Q: The target is the HTH gntR-type domain-containing protein from Desulfosarcina ovata: MKLTRNQSNPLGVKEQIKRQIKGLIESGSLKAGAPIPPSRDLALTLGVNRNTTWAAYRELTKEGWLSTTTGSGTYVNQMKTTVTC

The starting nanobody, numbered sequentially, is: EVQLVESGGGVVQPGGSLRLSCAASGSTFSTLLMAWYRQAPGKQRELVALILSLGFTISADSVKGRFTISRVNAKDTVYLQMNSLRPEDTALYYCYMAKFGGPSLVPYWGQGTLVTVSS

This is the structural model for those sequences.
């Protein structure tokens, strides 16, 4: 009966992925210019739909956190990572 | 460099409970998540539950409502609380950690702890 709706999770999976990546960048665990695994690798690891992680990466790119180059992969954007630390 | 040590496995009756523990030693910087996987005889290894470094959790549908993954404030230790156990939960349970390692995620696995739910 005491089924938890884990109410501490008001955001969808995509938003949680975005928060994790931003947090790692802000803390310095992921440095400017560092390569980031492809979104499909995260999807496999997390057991979620590839579209979910792809959308998270796309939004992070549009927001200036990541840069993606065809054939070269995804990297932490240098312009965005000047915020803290 | 990271070592994962599971404990808490054993034999229980259907409907019983067990709590698995996994302690990580070594460097845990850049950890994306920790998780529990299981492999039953004749089946492929499957994700049971994971917890992201900021606390968000995902569980397999087959265990939702019965199993809960959590972390303690000592960091690097995760638990799997297993309630209402069923014979089909019998499996070798593995602790897992994924760290960022540049262009790929770097996996670490424990040796596994056996859970048997016997009638």
């Amino acid at each position: 009966m005491k089924l938890t709706r884990n109410q501490s999770n008001p955001l969808g999976v995509k938003e949680q992925i975005k928060r994790q990546i931003k947090g790692l960048i802000e803390s310095g665990s992921l440095k400017a210019g560092a390569p980031i695994p492809p979104s499909r690798d995260l999807a496999l690891t997390l057991g979620v739909n590839r579209n979910t992680t792809w959308a998270a990466y796309r939004e992070l790119t549009k927001e200036g956190w990541l840069s993606t180059t065809t054939g070269s992969g995804t990297y932490v954007n240098q312009m965005k990572t000047t915020v803290t630390c | 460099e990271v070592q994962l040590v599971e404990s808490g496995g054993g034999v229980v009756q259907p409907g019983g409970s067990l709590r698995l523990s996994c302690a990580a030693s070594g460097s845990t910087f850049s950890t994306l998540l920790m998780a529990w996987y299981r492999q039953a005889p004749g089946k492929q290894r499957e994700l049971v539950a994971l917890i992201l470094s900021l606390g968000f959790t995902i569980s397999a549908d087959s265990v939702k409502g019965r199993f809960t993954i959590s972390r303690v404030n000592a960091k690097d230790t995760v638990y799997l609380q297993m309630n209402s156990l069923r014979p089909e939960d019998t499996a070798l349970y593995y602790c897992y950690m994924a760290k960022f390692g540049g262009p790929s995620l770097v996996p670490y696995w424990g040796q596994g702890t056996l859970v048997t739910v016997s009638s």

A: Every structure and outcome here is a computed prediction, not a measurement.

Q: With threonine in place of the binder's Gly55, is binding predicted to be poorer?

A: Yes, so the starting design remains the reference. Gly55, in CDR2, only grazes the target's Gln20, and the variant cannot be placed confidently. The loop may need glycine's backbone freedom.

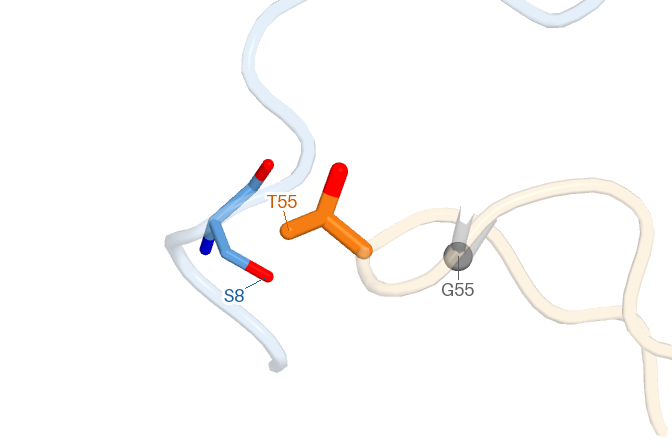
Thr55 near target Ser8, overlaid on the reference pose, with old side chains gray, new ones orange and target residues blue. Here and below, any dashes link polar atoms that lie close in one sampled model; the description keeps to bonds found in a majority of the models.

Q: Are glutamate in place of Ser53, lysine in place of Thr57 and phenylalanine in place of Leu105 predicted to be deleterious?

A: Yes. In the reference, Ser53 hydrogen-bonds to the target's Gln20, Thr57 brushes its Asn6, and Leu105, in CDR3, rests against its Pro37, Leu42 and Thr45. The variant's position is uncertain, and no single mutation can be blamed.

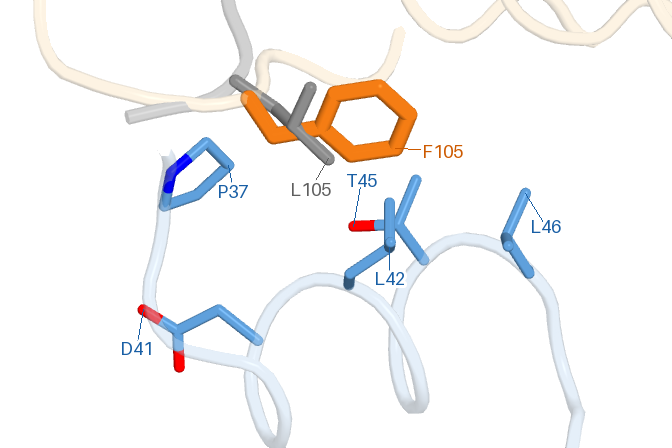
Phenylalanine in place of Leu105, with target Pro37, Leu42 and Thr45.

Q: Do asparagine in place of Ser30 and serine in place of Phe100 weaken predicted binding?

A: They do, leaving no reliable pose. Ser30 hardly meets the target's Ser29, whereas Phe100 lies against its Leu24, Leu30 and Pro37. Losing that hydrophobic ring is the likelier cause, though the mutations come together.

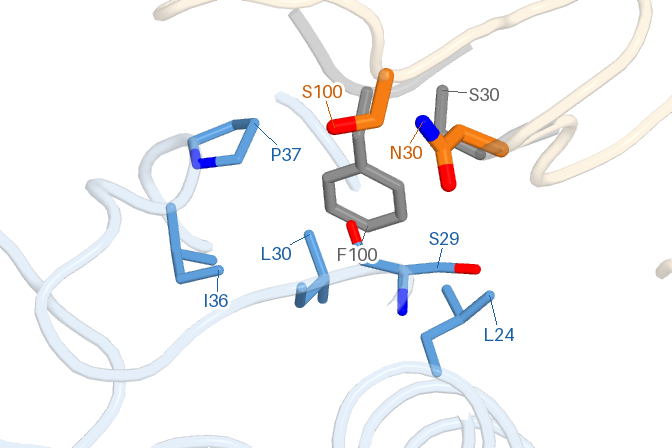
Ser100 and Asn30 overlaid on the reference pose, with target Leu24, Ser29, Leu30 and Pro37.

Q: How do threonine in place of Ile58, glutamate in place of Gly102 and aspartate in place of Leu105 affect the modelled bound state?

A: It is destabilised and poorly defined. Ile58 only skims the target's Leu46, and Gly102 its Pro35 to Pro37. Putting a charge into Leu105's largely nonpolar site, near the target's Asp41, could be costly, but that mutation is not isolated.

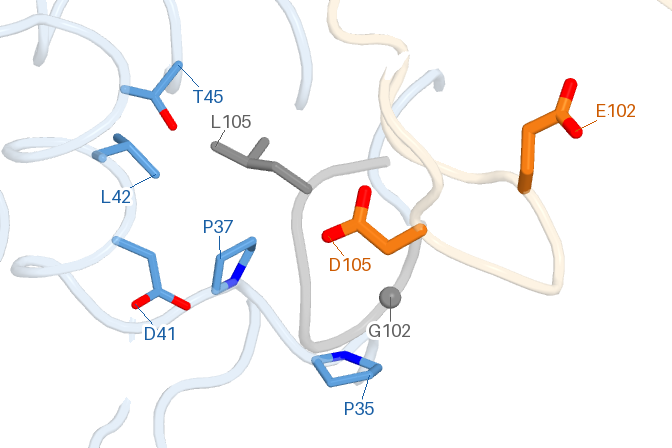
Asp105 and Glu102 overlaid on the reference pose, with target Pro35, Pro37, Asp41 and Leu42.

Q: With only tryptophan in place of Leu105, is the binder expected to bind less well?

A: Yes, and its placement becomes unreliable. Tryptophan is also hydrophobic, so its bulk or shape probably suits the target's Pro37, Leu42 and Thr45 poorly.

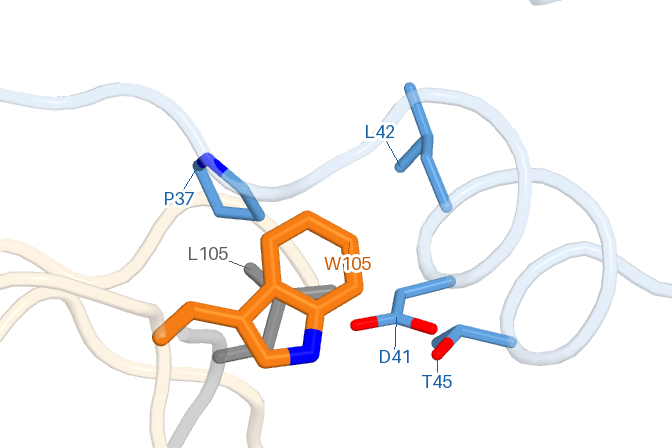
Tryptophan in place of Leu105, with target Pro37, Leu42 and Thr45.

Q: Is valine in place of Pro103 deleterious in the predictions?

A: No, it is roughly neutral, and the reference stands. Both residues lean on the target's Pro35, suggesting that a small nonpolar side chain suffices without proline's rigidity.

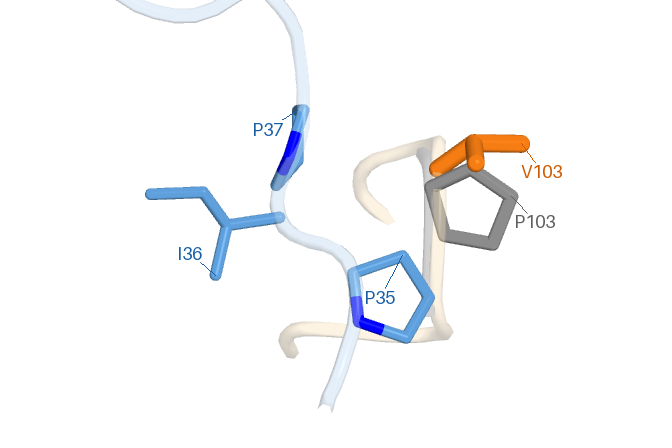
Valine in place of Pro103, with target Pro35, Ile36 and Pro37.

Q: Do arginine in place of Leu50 and histidine in place of Tyr96 weaken modelled binding?

A: No, it looks about the same, so neither is kept. Arg50 preserves leucine's contact with the target's Leu46 and adds hydrogen bonds to the backbone of Thr45 and Leu46. His96 loses tyrosine's faint contact with the target's Thr45. The effects may be small or may cancel.

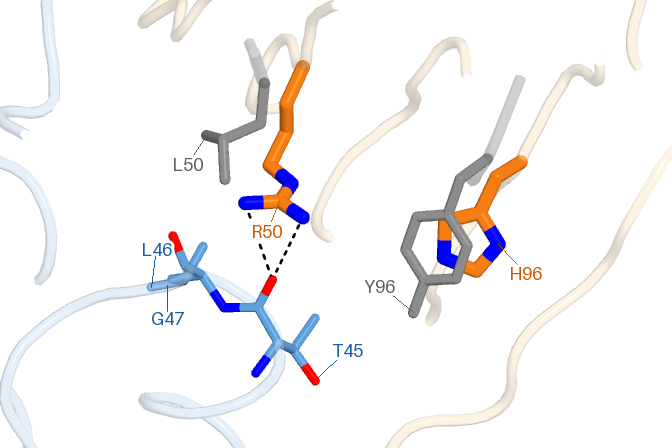
Arg50 and His96, with target Thr45, Leu46 and Gly47.

Q: What is the predicted impact of arginine in place of Gly55, valine in place of Ile58 and glycine in place of Ser104?

A: The complex is destabilised, with no dependable pose. The original residues only graze the target's Gln20, Leu46 and Pro37, respectively, so contacts explain little. Losing Gly55 may matter, as it does with threonine.

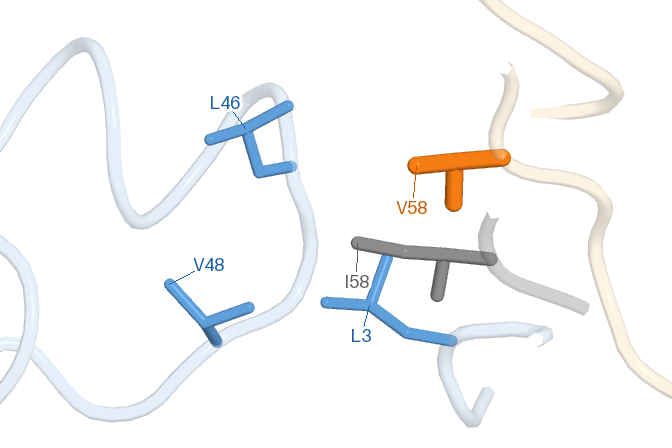
Valine in place of Ile58, with target Leu3, Leu46 and Val48.

Q: Is a variant with serine in place of Leu52 predicted to bind less well?

A: Yes, far less well, and it cannot be positioned with confidence. Leu52 sits against the target's Gln20. Small, polar serine probably leaves a gap there or supports CDR2 poorly.

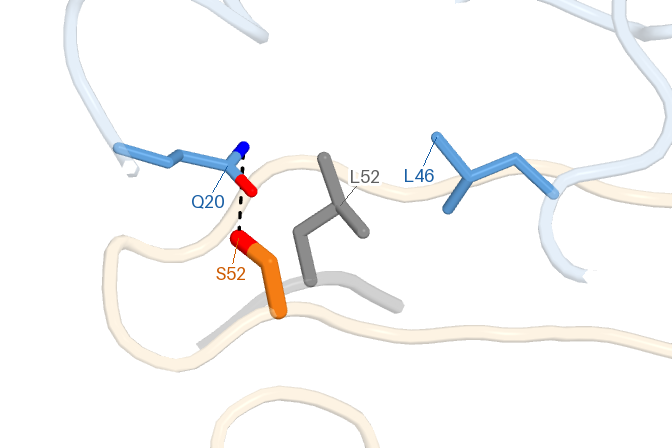
Serine in place of Leu52, with target Gln20 and Leu46.

Q: Are arginine in place of both Leu50 and Gly55, and alanine in place of Leu105, expected to be deleterious?

A: Yes, and the pose is uncertain. Arg50 is tolerated alongside His96, so suspicion falls on losing Gly55's flexibility or Leu105's reach to the target's Pro37, Leu42 and Thr45.

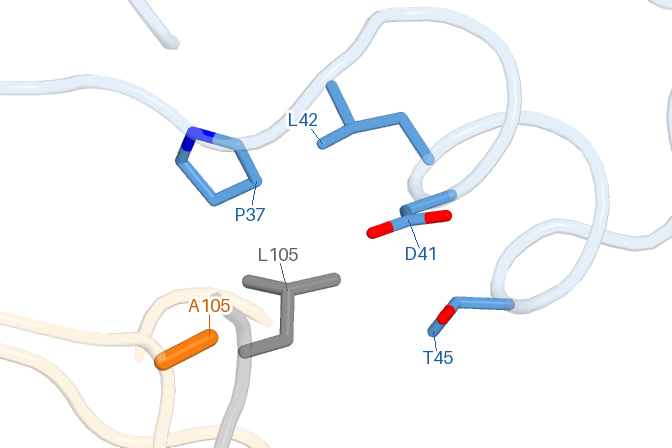
Ala105 overlaid on the reference pose, with target Pro37, Leu42 and Thr45.

Q: Does arginine in place of Ile58 weaken predicted binding?

A: No, it strengthens it greatly, and this variant becomes the reference. Where isoleucine only skims the target's Leu46, arginine lies against Gly47 and hydrogen-bonds to the backbone of both. Its long side chain plausibly reaches carbonyls exposed at this helix end.

Elsewhere, the binder's Leu32 and Gly55 gain backbone hydrogen bonds to the target's Gln20 and Gln16, respectively, and Leu33 meets its Thr45. The binder's Phe56 no longer packs against Gln16, nor Phe100 against Leu30.

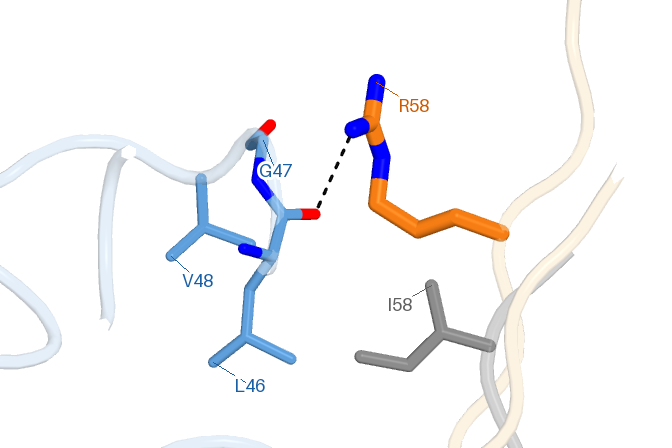
Arginine in place of Ile58, with target Leu46, Gly47 and Val48.

Q: How do isoleucine in place of Leu33 and histidine in place of Phe56 affect the computed bound state?

A: It is strongly destabilised, with no trustworthy pose. In the reference, Leu33, in CDR1, contacts the target's Thr45 and Leu46, while Phe56 covers its Val13 and makes a backbone hydrogen bond to its Gln16. Isoleucine's branching or histidine's polarity could be responsible.

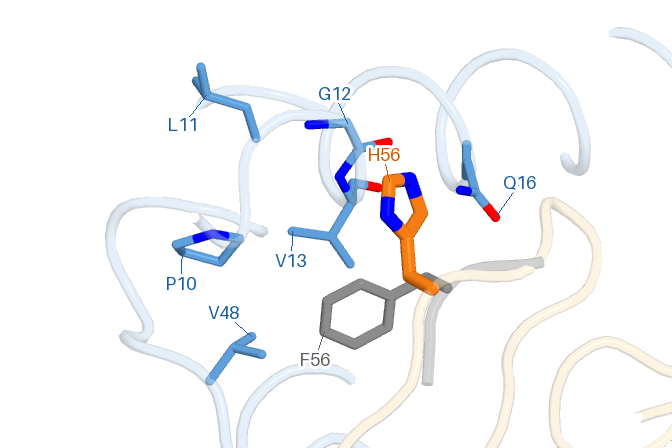
His56 overlaid on the reference pose, with target Val13, Gln16 and Val48.

Q: With threonine in place of Ser53 and alanine in place of Phe100, is binding predicted to be poorer?

A: Yes, much poorer, and the placement is doubtful. Threonine retains a hydroxyl like the one Ser53 offers the target's Gln20. Alanine cannot fill Phe100's site among the target's Ile21, Leu24, Pro37 and Leu42, making it the stronger suspect.

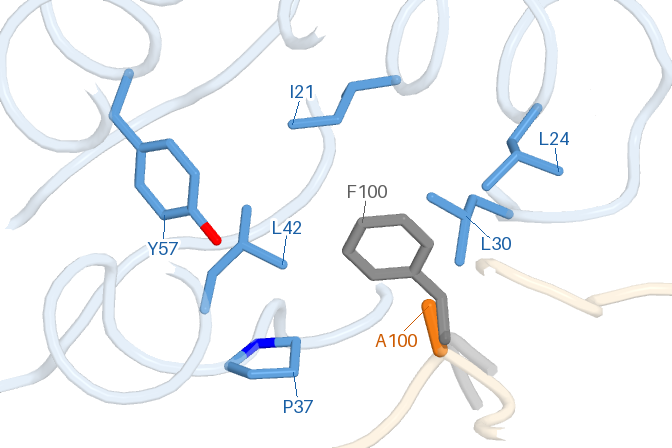
Alanine in place of Phe100, with target Ile21, Leu24, Pro37 and Leu42.

Q: Is glycine in place of Leu105 predicted to be deleterious?

A: Yes, severely, leaving no convincing pose. Glycine offers no side chain to the target's Pro37, Leu42 and Thr45, and may loosen CDR3. Since tryptophan also fares poorly, this site seems to prefer leucine's size and shape.

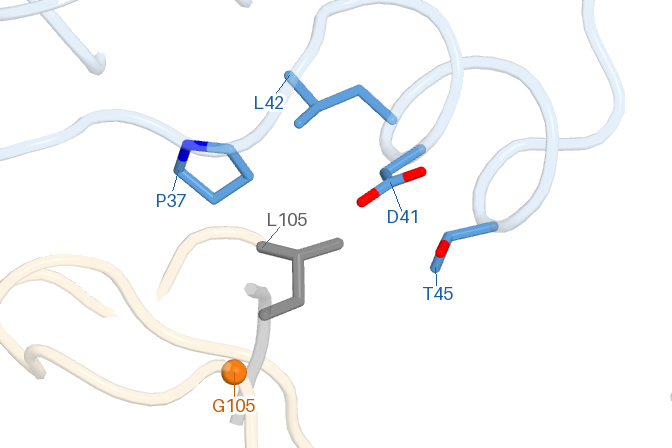
Gly105 overlaid on the reference pose, with target Pro37, Leu42 and Thr45.

Q: Do tryptophan in place of Phe56 and arginine in place of Gly101 weaken modelled binding?

A: No, they strengthen it, and both join the reference. Trp56 keeps the contact with the target's Val13 and the backbone hydrogen bond to Gln16, and now packs against Gln16 too. Position 101 has no steady contact either way, so the larger ring is the likelier, but unproven, contributor.

The binder's Leu105 also reaches the target's Asp41. Meanwhile, Gly55 loses its bond to the target's Gln16, Arg58 its bond to Gly47, and Phe100 its contact with Ile21.

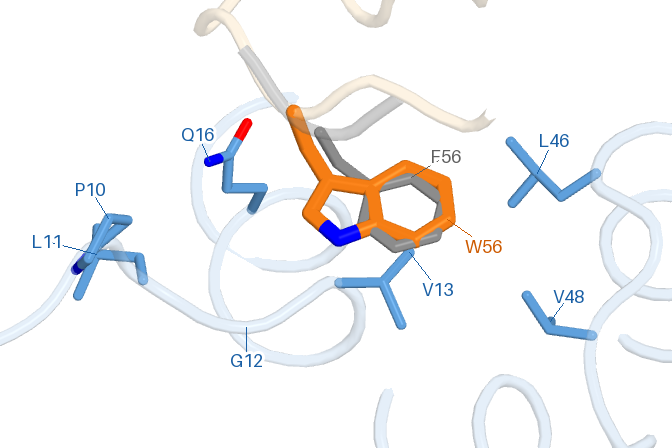
Tryptophan in place of Phe56, with target Val13, Gln16 and Val48.

Q: What is the predicted effect of serine in place of Phe29, alanine in place of Leu33 and phenylalanine in place of Tyr96?

A: The bound state is stabilised, and all three enter the reference. The binder's Ser29, like phenylalanine, stays at the fringe. Ala33 gives up packing against the target's Thr45 and Leu46, only brushing the latter, while Phe96 settles onto Thr45, which tyrosine merely grazes.

The binder's Leu32 now meets the target's Leu46, and Gly55 and Arg58 regain their lost hydrogen bonds. A smaller residue at 33 may let its neighbours fit better, though the credit cannot be divided.

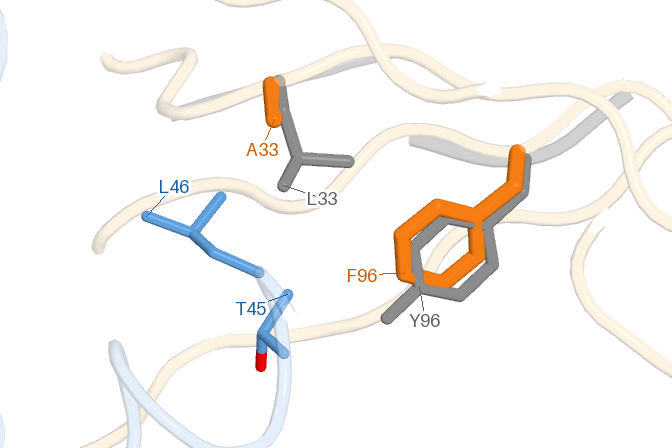
Ala33 and Phe96, with target Thr45 and Leu46.

Q: With valine in place of Ala33 and leucine in place of Ala98, is the binder expected to bind less well?

A: Yes, far less well, and its position is unclear. The alanines lightly touch the target's Leu46 and Thr45, respectively. Enlarging both may crowd this helix, although leucine fits at 33 in earlier references, so size there is not the whole explanation.

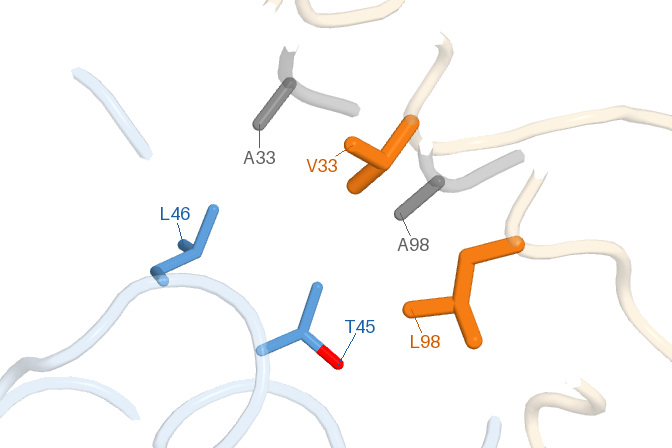
Val33 and Leu98, with target Thr45 and Leu46.

Q: Is tyrosine in place of Arg58 deleterious in the predictions?

A: Yes, strongly, so arginine stays. Tyrosine makes no steady contact, losing both the packing and the hydrogen bond at the target's Gly47. New contacts from the binder's Leu52 to the target's Gln16, and from Leu105 to Thr45, apparently cannot compensate.

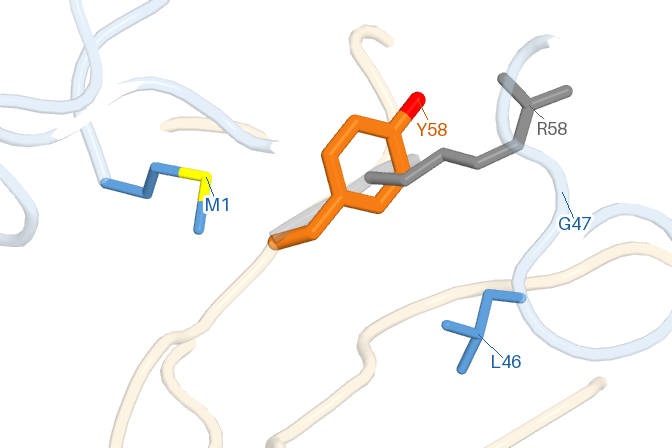
Tyrosine in place of Arg58, with target Met1, Leu46 and Gly47.

Q: Which design is best overall?

A: The one carrying Ser29, Ala33, Trp56, Arg58, Phe96 and Arg101. It has a confidently modelled interface and is predicted to bind far better than the start.

Its sequence is: EVQLVESGGGVVQPGGSLRLSCAASGSTSSTLAMAWYRQAPGKQRELVALILSLGWTRSADSVKGRFTISRVNAKDTVYLQMNSLRPEDTALYYCFMAKFRGPSLVPYWGQGTLVTVSS

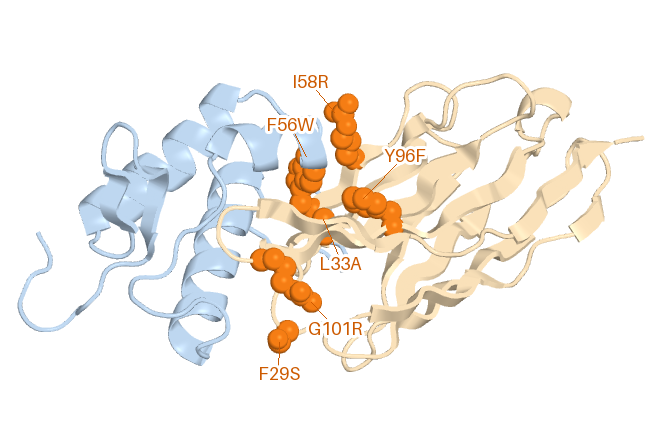
The final complex, with the target pale blue, the binder pale orange and side chains that differ from the start as orange spheres.

Q: What does this target want from a binder?

A: The predictions favour hydrophobic packing anchored by hydrogen bonds. In CDR3, they favour phenylalanine at 100 among the target's Ile21, Leu24, Leu30, Ile36, Pro37 and Leu42, leucine at 105 against its Pro37, Asp41 and Leu42, and phenylalanine at 96 on its Thr45. Proline or valine serves at 103.

In CDR2, they favour arginine at 58 for the target's Gly47 backbone, tryptophan at 56 over its Val13 and Val48, and leucine at 52, which joins the binder's Leu32 and Leu50 on the target's Leu46. The binder's Thr31, Leu32 and Ser53 hydrogen-bond to the target's Gln20, and the backbone at Gly55 and Trp56 to its Gln16.

They disfavour serine at 52, threonine at 55, tyrosine at 58, and tryptophan or glycine at 105. On evidence from combined mutations only, they also argue against shrinking Phe100 or enlarging Ala33 and Ala98 together.